Mutating a minibinder against ribosomal protein uL22c

The target is large ribosomal subunit protein uL22c from Cryptomeria japonica.

Target sequence: MNRASTRKIRAVAKHVRMSSNKARRVAHQLRGCTYMEALSILNWMPHRACYPILKVLRSAAANAYHNMGIDKGFLFVLMAEVNEGPIFKRFRPRARGRGYPIQKPTCHISITLEDVTDSNSIMVKK

Starting binder sequence: DKKELYVKLAQLFKEFEEQGINDEEELERAFREFLREYEDEISPFMKREFEEIFKRFLKRLAAQ

Modelled complex:
């Protein structure tokens, strides 16, 4: 049973219809930020990758609040990882006979938040 | 460096809880002293975050 290492909260979104490279570039910018800074960055950036990452980030914070009573203001982004998922293949017809394949990449987005408080001291009441 | 300030804020709130302080005026005075003490290190964004955290802390105490 455990100790300081249990102050991490993780959320994952699998099979996100997005290039892992694009999602990873956005996710990388969140590392070391507070939860609120990460929200601000994601709401401001004009990237399609921001929406699914924002959803995962909010999910991790909600889990922290509901499960451990951790105030979201004390959450830092410890890890934001994106792994390659299956490539979804489509075939696009063309007027000149045979069409060509269209590749629709997917990825898996994982965000780990760290609670910088002493979790026993300010989470007394849930 | 930034993380350290958040740790110090959490420690301040822990002290409030441990000492059983629930007088909102006293709590606000102590919180404002904290902000003044670290004024040179706290950005405007961070100050707004700290104020929202303090409001949630007060709400949580009142619900006890």
């Amino acid at each position: 049973m455990n100790r300081a290492s249990t102050r991490k909260i993780r959320a994952v979104a699998k099979h996100v219809r997005m290039s892992s490279n694009k999602a990873r570039r956005v996710a990388h910018q969140l590392r070391g930020c507070t939860y609120m800074e990460a929200l601000s960055i994601l709401n401001w950036m004009p990237h399609r990758a921001c929406y699914p990452i924002l959803k995962v980030l909010r999910s991790a914070a909600a889990n922290a609040y509901h499960n451990m009573g951790i105030d979201k203001g004390f959450l830092f982004v410890l890890m934001a990882e994106v792994n390659e998922g299956p490539i979804f293949k489509r075939f696009r017809p063309r007027a000149r006979g045979r069409g060509y394949p269209i590749q629709k990449p997917t990825c898996h987005i994982s965000i780990t938040l760290e609670d910088v408080t002493d979790s026993n001291s300010i989470m007394v009441k849930k | 460096d930034k993380k350290e300030l958040y740790v110090k804020l959490a420690q301040l709130f822990k002290e409030f809880e441990e000492q059983g302080i629930n007088d909102e005026e006293e709590l606000e005075r102590a919180f404002r002293e904290f902000l003044r003490e670290y004024e040179d290190e706290i950005s405007p964004f961070m100050k707004r975050e700290f104020e929202e955290i303090f409001k949630r802390f007060l709400k949580r105490l009142a619900a006890q």

All structures and binding changes described here are computed predictions, not experimental observations.

1. The first round applies K8R/I53L to the starting binder. K8, in helix 1, has no lasting contact with the target, while I53, in helix 3, rests against target G73 and F74. The variant is predicted to bind more tightly than the starting sequence. R8 stays free of the target, and L53 keeps the old contacts and reaches target D71. Elsewhere, binder V7 meets target S119, and binder E49 loses its hydrogen bond to target T34. Leucine may fit this loop better than beta-branched isoleucine, although neither mutation is tested alone. K8R/I53L becomes the parent sequence.

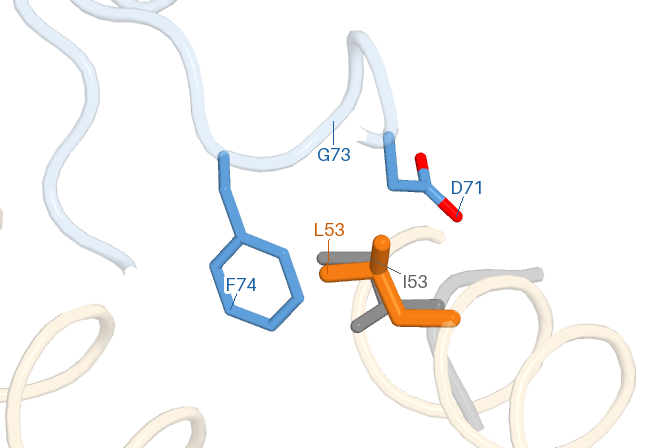
I53L is shown with the old side chain in gray, the new one in orange and target D71, G73 and F74 in blue. Only one of the repeated predictions is pictured each time, with dashes for its possible hydrogen bonds; the text counts only contacts that most of the models share.

2. Q11T shortens a helix 1 residue that only grazes target N120 and M123. Predicted binding after this mutation remains comparable to that of the parent sequence. T11 and the backbone of binder A10 form hydrogen bonds to target N120. Binder E4 pairs with target K126, but binder R8 comes near that same positive charge, and binder V7 leaves target S119. These gains and losses may cancel, and Q11 stays.

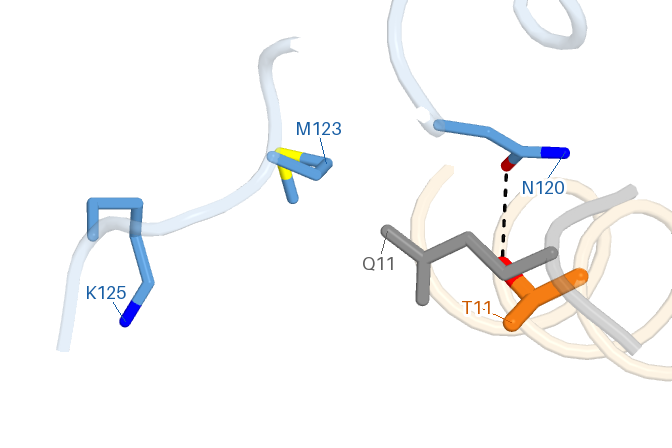
Q11T is shown with target N120, M123 and K125.

3. Y6F/A10W changes one face of helix 1, where Y6 lies against target T34 and F76, and A10 against target F74 and T117. If tested, this variant is expected to come out ahead of the parent sequence. F6 adds target F74 to its partners, and W10 touches the same residues as alanine did. In helix 3, F45 reaches target S40, and E49 settles against target T34 and regains its hydrogen bond. More nonpolar surface around the target's phenylalanines plausibly helps, but this round cannot divide the credit. Both mutations join the parent sequence.

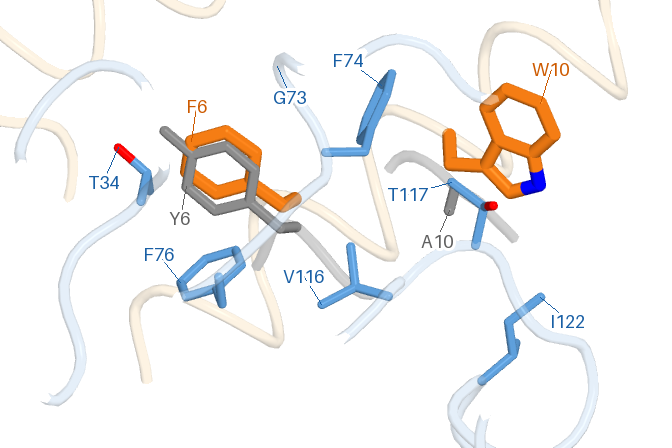
Y6F/A10W is shown among target residues including T34, F74, F76 and T117.

4. E49W replaces the helix 3 glutamate that hydrogen-bonds to target T34, lies against T34 and M36, and sits near the like charge of target E37. Predicted engagement of the target wanes sharply. The variant cannot be placed reliably, so its contacts are unknown. Tryptophan is probably too bulky here and cannot accept a hydrogen bond as glutamate does, costs that would outweigh any relief of charge repulsion. E49 stays.

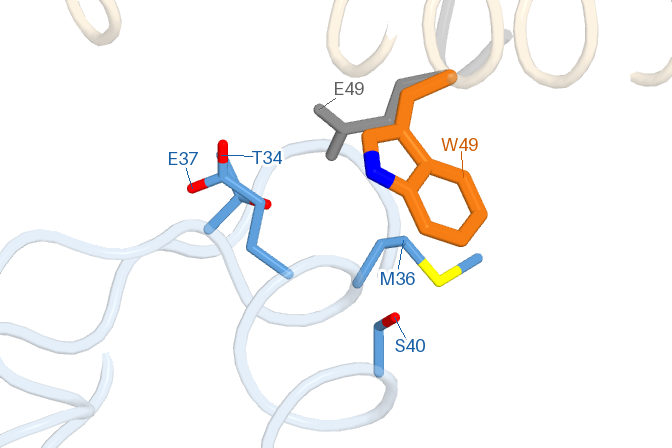
E49W is shown with target T34, M36, E37 and S40.

5. K3W/R56D alters both contacting helices. K3, in helix 1, lies along target F76 and V116 and forms a salt bridge with target E114, while R56, in helix 3, forms one with target D71. The variant is predicted to bind far less tightly than the parent sequence. No dependable binding arrangement emerges. Neither new residue can keep its salt bridge, and aspartate might repel target D71, so either mutation could be responsible. Both are dropped.

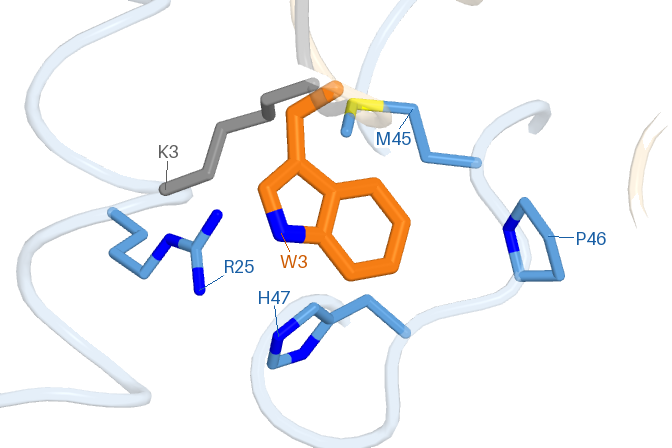
K3W is shown near target R25, M45, P46 and H47, with the old binder overlaid on the new pose.

6. W10A returns the helix 1 tryptophan, which contacts target F74 and T117, to the starting alanine. Modelled binding deteriorates. A10 still touches both residues, while binder E4 forms a salt bridge with target K125 and binder R8 lies against that lysine despite their like charges. This reversal isolates a contribution from W10, probably because its broad ring covers more of the same patch than a methyl group can. W10 stays.

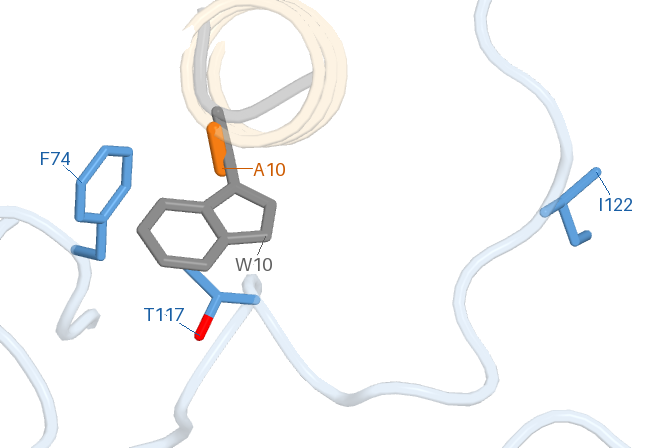
W10A is shown with target F74, T117 and I122.

7. E4R reverses the charge of a helix 1 residue with no persistent target contact. In a test, it would be expected to finish level with the parent sequence. R4 just brushes target V124. Binder K3 meets target I122, and binder R8 and W10 hydrogen-bond to the backbones of target K126 and T117, respectively. These additions lie toward the target's C-terminus, which may be too mobile to offer much grip. The mutation is not kept.

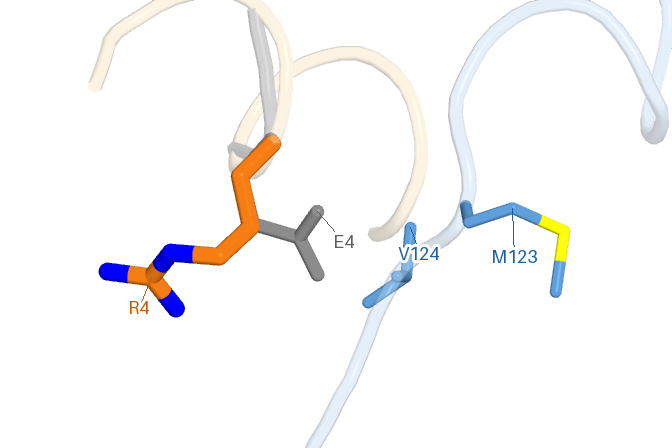
E4R is shown beside target M123 and V124.

8. R56F puts an aromatic ring in place of the helix 3 arginine that pairs with target D71. Computed engagement of the target weakens. F56 rests against that aspartate without a salt bridge, and binder L53 loses target M36. New contacts from binder V7 and Q11 to target S121, and from binder W10 to target I70, do not compensate. The likely cost is leaving a charged carboxylate beside a nonpolar ring. The parent sequence is unchanged.

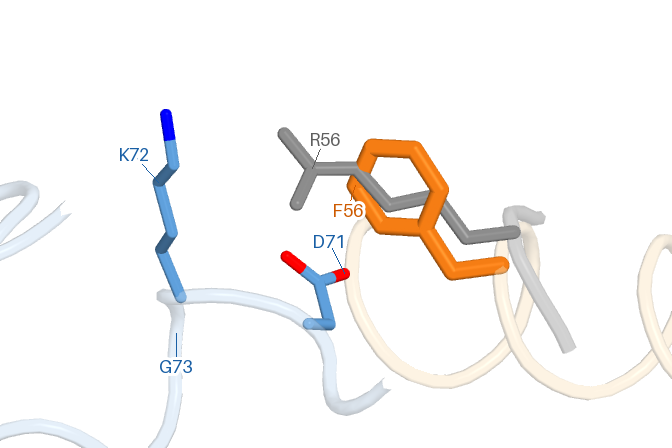
R56F is shown with target D71, K72 and G73.

9. Q11W/F45K changes Q11 in helix 1, now in faint contact with target I122, and F45 in helix 3, which lies across M36, E37 and S40 of a target helix. The variant is predicted to bind much less tightly than the parent sequence. Its position on the target is uncertain. Exchanging a well-seated ring for a charged side chain is the more obvious suspect, although the added bulk at position 11 cannot be excluded. Neither mutation is kept.

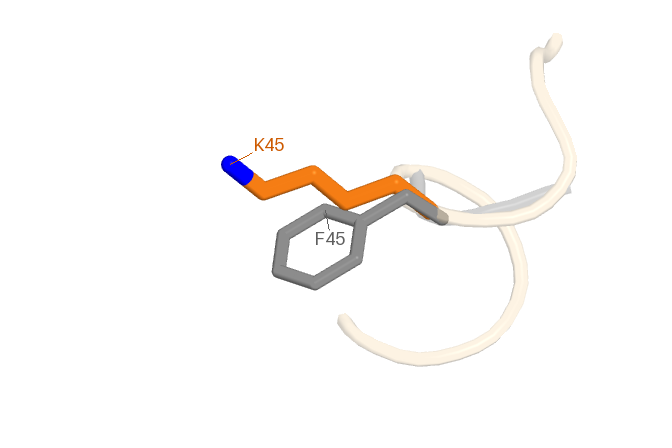
F45K is shown with the old binder overlaid on the new pose and no target residue near enough to draw.

10. K2F/F45R replaces K2 in helix 1, which forms a salt bridge with target E37 and touches target F76, along with F45, the ring over target M36, E37 and S40. Predicted binding deteriorates severely. There is no trustworthy complex to inspect. As in round 9, a positive residue at position 45 accompanies a large loss despite the nearby target E37, suggesting a need for nonpolar contact. Removing the K2 salt bridge could also explain the result. Both mutations are dropped.

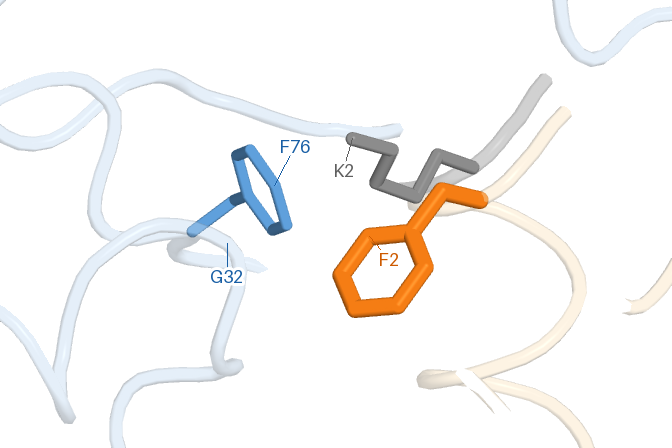
K2F is shown near target G32 and F76, with the old binder overlaid on the new pose.

11. W10K puts lysine where the helix 1 tryptophan meets target F74 and T117. If tested, it is expected to fall far behind the parent sequence. The binder finds no well-defined placement. The loss is greater than with alanine, which suggests that pushing a charge against target F74 adds a penalty beyond removing the ring. W10 stays.

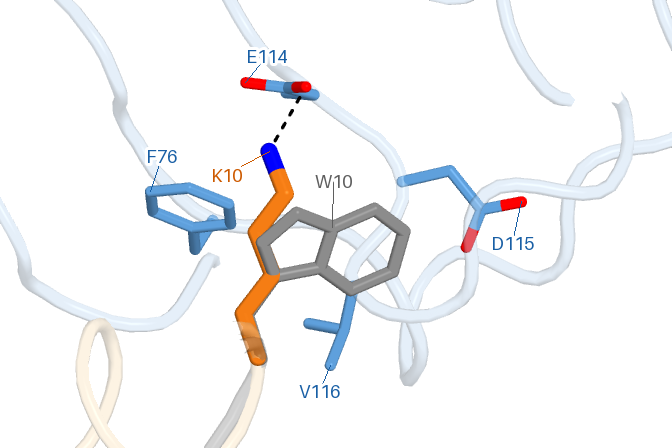
W10K is shown near target F76, E114, D115 and V116, with the old binder overlaid on the new pose.

12. K3I changes the helix 1 lysine that runs along target F76 and V116 and pairs with target E114. Modelled engagement falls steeply. The new contacts cannot be assigned reliably, but this single mutation shows that position 3 matters in its own right. Lysine probably suits the site because its long hydrocarbon stem covers nonpolar residues while its charged tip reaches the glutamate. Neither isoleucine nor the tryptophan of round 5 can do both. K3 stays.

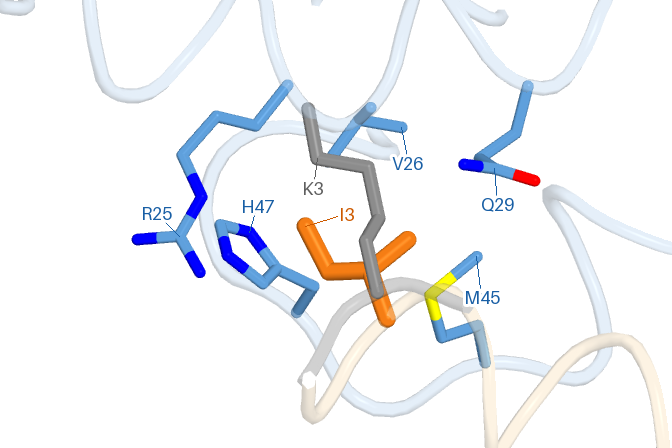
K3I is shown near target R25, V26, Q29, M45 and H47, with the old binder overlaid on the new pose.

13. F6Y/L53I restores two starting residues. In the parent sequence, F6 in helix 1 contacts target T34, F74 and F76, and L53 in helix 3 contacts target M36, G73 and F74. The variant is predicted to bind less tightly. Y6 loses target F74, and I53 trades target M36 for D71. Binder F45 leaves target S40 and binder E49 loosens against target T34, although W10 gains target I70, I122 and M123. The added hydroxyl, the altered branching or both may unsettle the central fit. F6 and L53 stay.

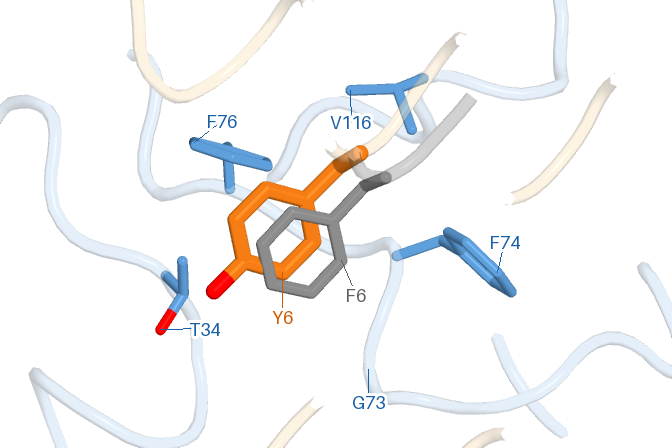
F6Y is shown with target T34, G73, F74, F76 and V116.

14. W10I substitutes an aliphatic side chain for the helix 1 ring that touches target F74 and T117. Computed binding deteriorates greatly. With no reliable placement, contacts cannot explain why isoleucine fares worse than alanine. Hydrophobicity alone seems insufficient: perhaps a flat ring or a small methyl group fits where branching close to the backbone does not. W10 stays.

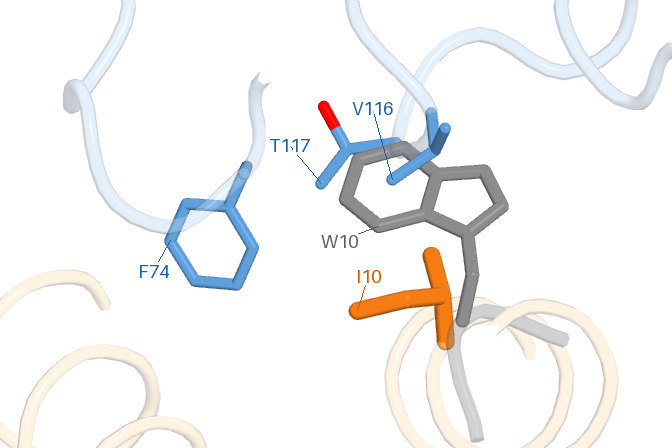
W10I is shown near target F74, V116 and T117, with the old binder overlaid on the new pose.

15. R56N exchanges the helix 3 arginine, salt-bridged to target D71, for a short neutral amide. If tested, it is expected to come out slightly ahead of the parent sequence. N56 forms a hydrogen bond with the same aspartate. Taken with R56F, this suggests that target D71 favors a hydrogen-bond donor but does not need a positive charge. The shorter side chain may also give up less freedom on binding. R56N joins the parent sequence.

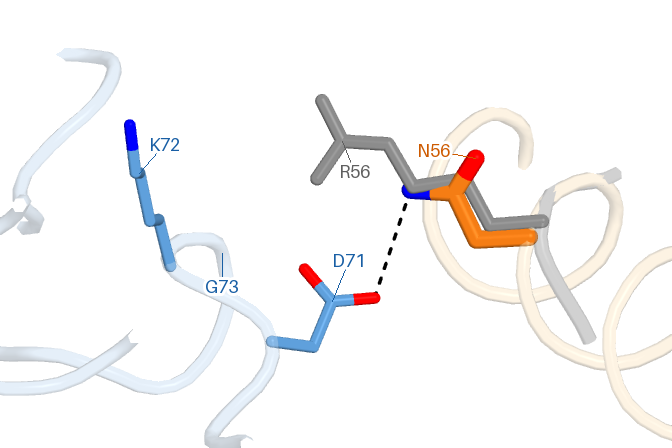
R56N is shown with target D71, K72 and G73.

16. E49Y changes the helix 3 glutamate that hydrogen-bonds to target T34 and rests against T34 and M36, close to target E37. Predicted engagement drops sharply. Y49 still touches target T34 and M36, but its hydrogen bond goes to the backbone of target G73. Binder F45 loses target M36, E37 and S40, while helix 1 gains contacts with target E37, I122 and K125. The larger ring probably displaces F45 from the target helix, a crowding problem that would also fit E49W. E49 stays.

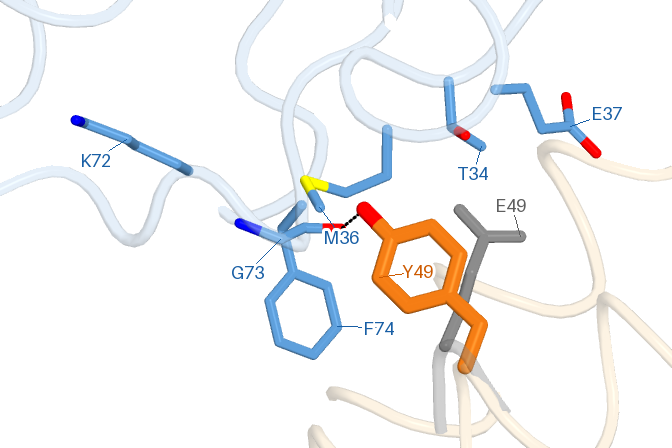
E49Y is shown among target residues including T34, M36, E37 and G73.

17. K2W replaces the helix 1 lysine that pairs with target E37 and leans on target F76. The variant is predicted to bind far less tightly than the parent sequence. No credible bound arrangement is found. The lost salt bridge, the added bulk or both are likely causes, and the same could apply to K2F in round 10. K2 stays.

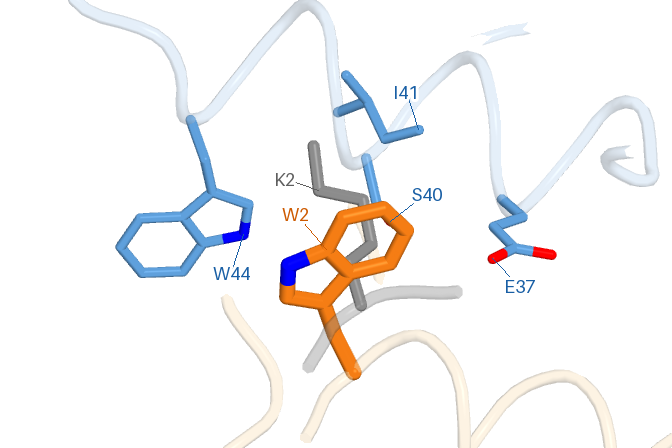
K2W is shown near target E37, S40, I41 and W44, with the old binder overlaid on the new pose.

The best design is the parent sequence established in round 15, which carries Y6F/K8R/A10W/I53L/R56N. It is predicted to bind far better than the starting binder, with moderate confidence in the modelled interface.

Final binder sequence: DKKELFVRLWQLFKEFEEQGINDEEELERAFREFLREYEDEISPFMKREFEELFKNFLKRLAAQ

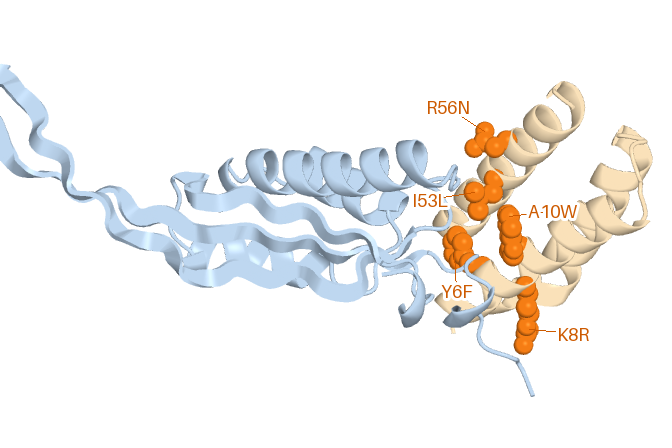
The final complex is shown with the target in pale blue, the binder in pale orange and side chains that differ from the start as orange spheres.

Against this target, the predictions favor a nonpolar cluster around target F74, built from binder F6, W10, F13 and L53, with F6 also covering target F76. Tryptophan is the best residue tried at position 10. F6 and L53 are favored as a pair over tyrosine and isoleucine, though their separate contributions are unresolved, and F13 is never varied. Binder F45 covers the target helix at M36, E37 and S40 and appears worth keeping aromatic, although it is only ever changed alongside another residue.

Around that cluster, the predictions favor specific polar partners: lysines at binder positions 2 and 3 for target E37 and E114, glutamate at 49 for target T34, and a hydrogen-bond donor at 56 for target D71, with asparagine slightly ahead of arginine. They disfavor hydrophobic replacements for those lysines, aromatic rings at 49 or 56, and lysine or isoleucine at 10. The extra contacts with the target's C-terminal stretch that accompany Q11T and E4R bring no predicted gain.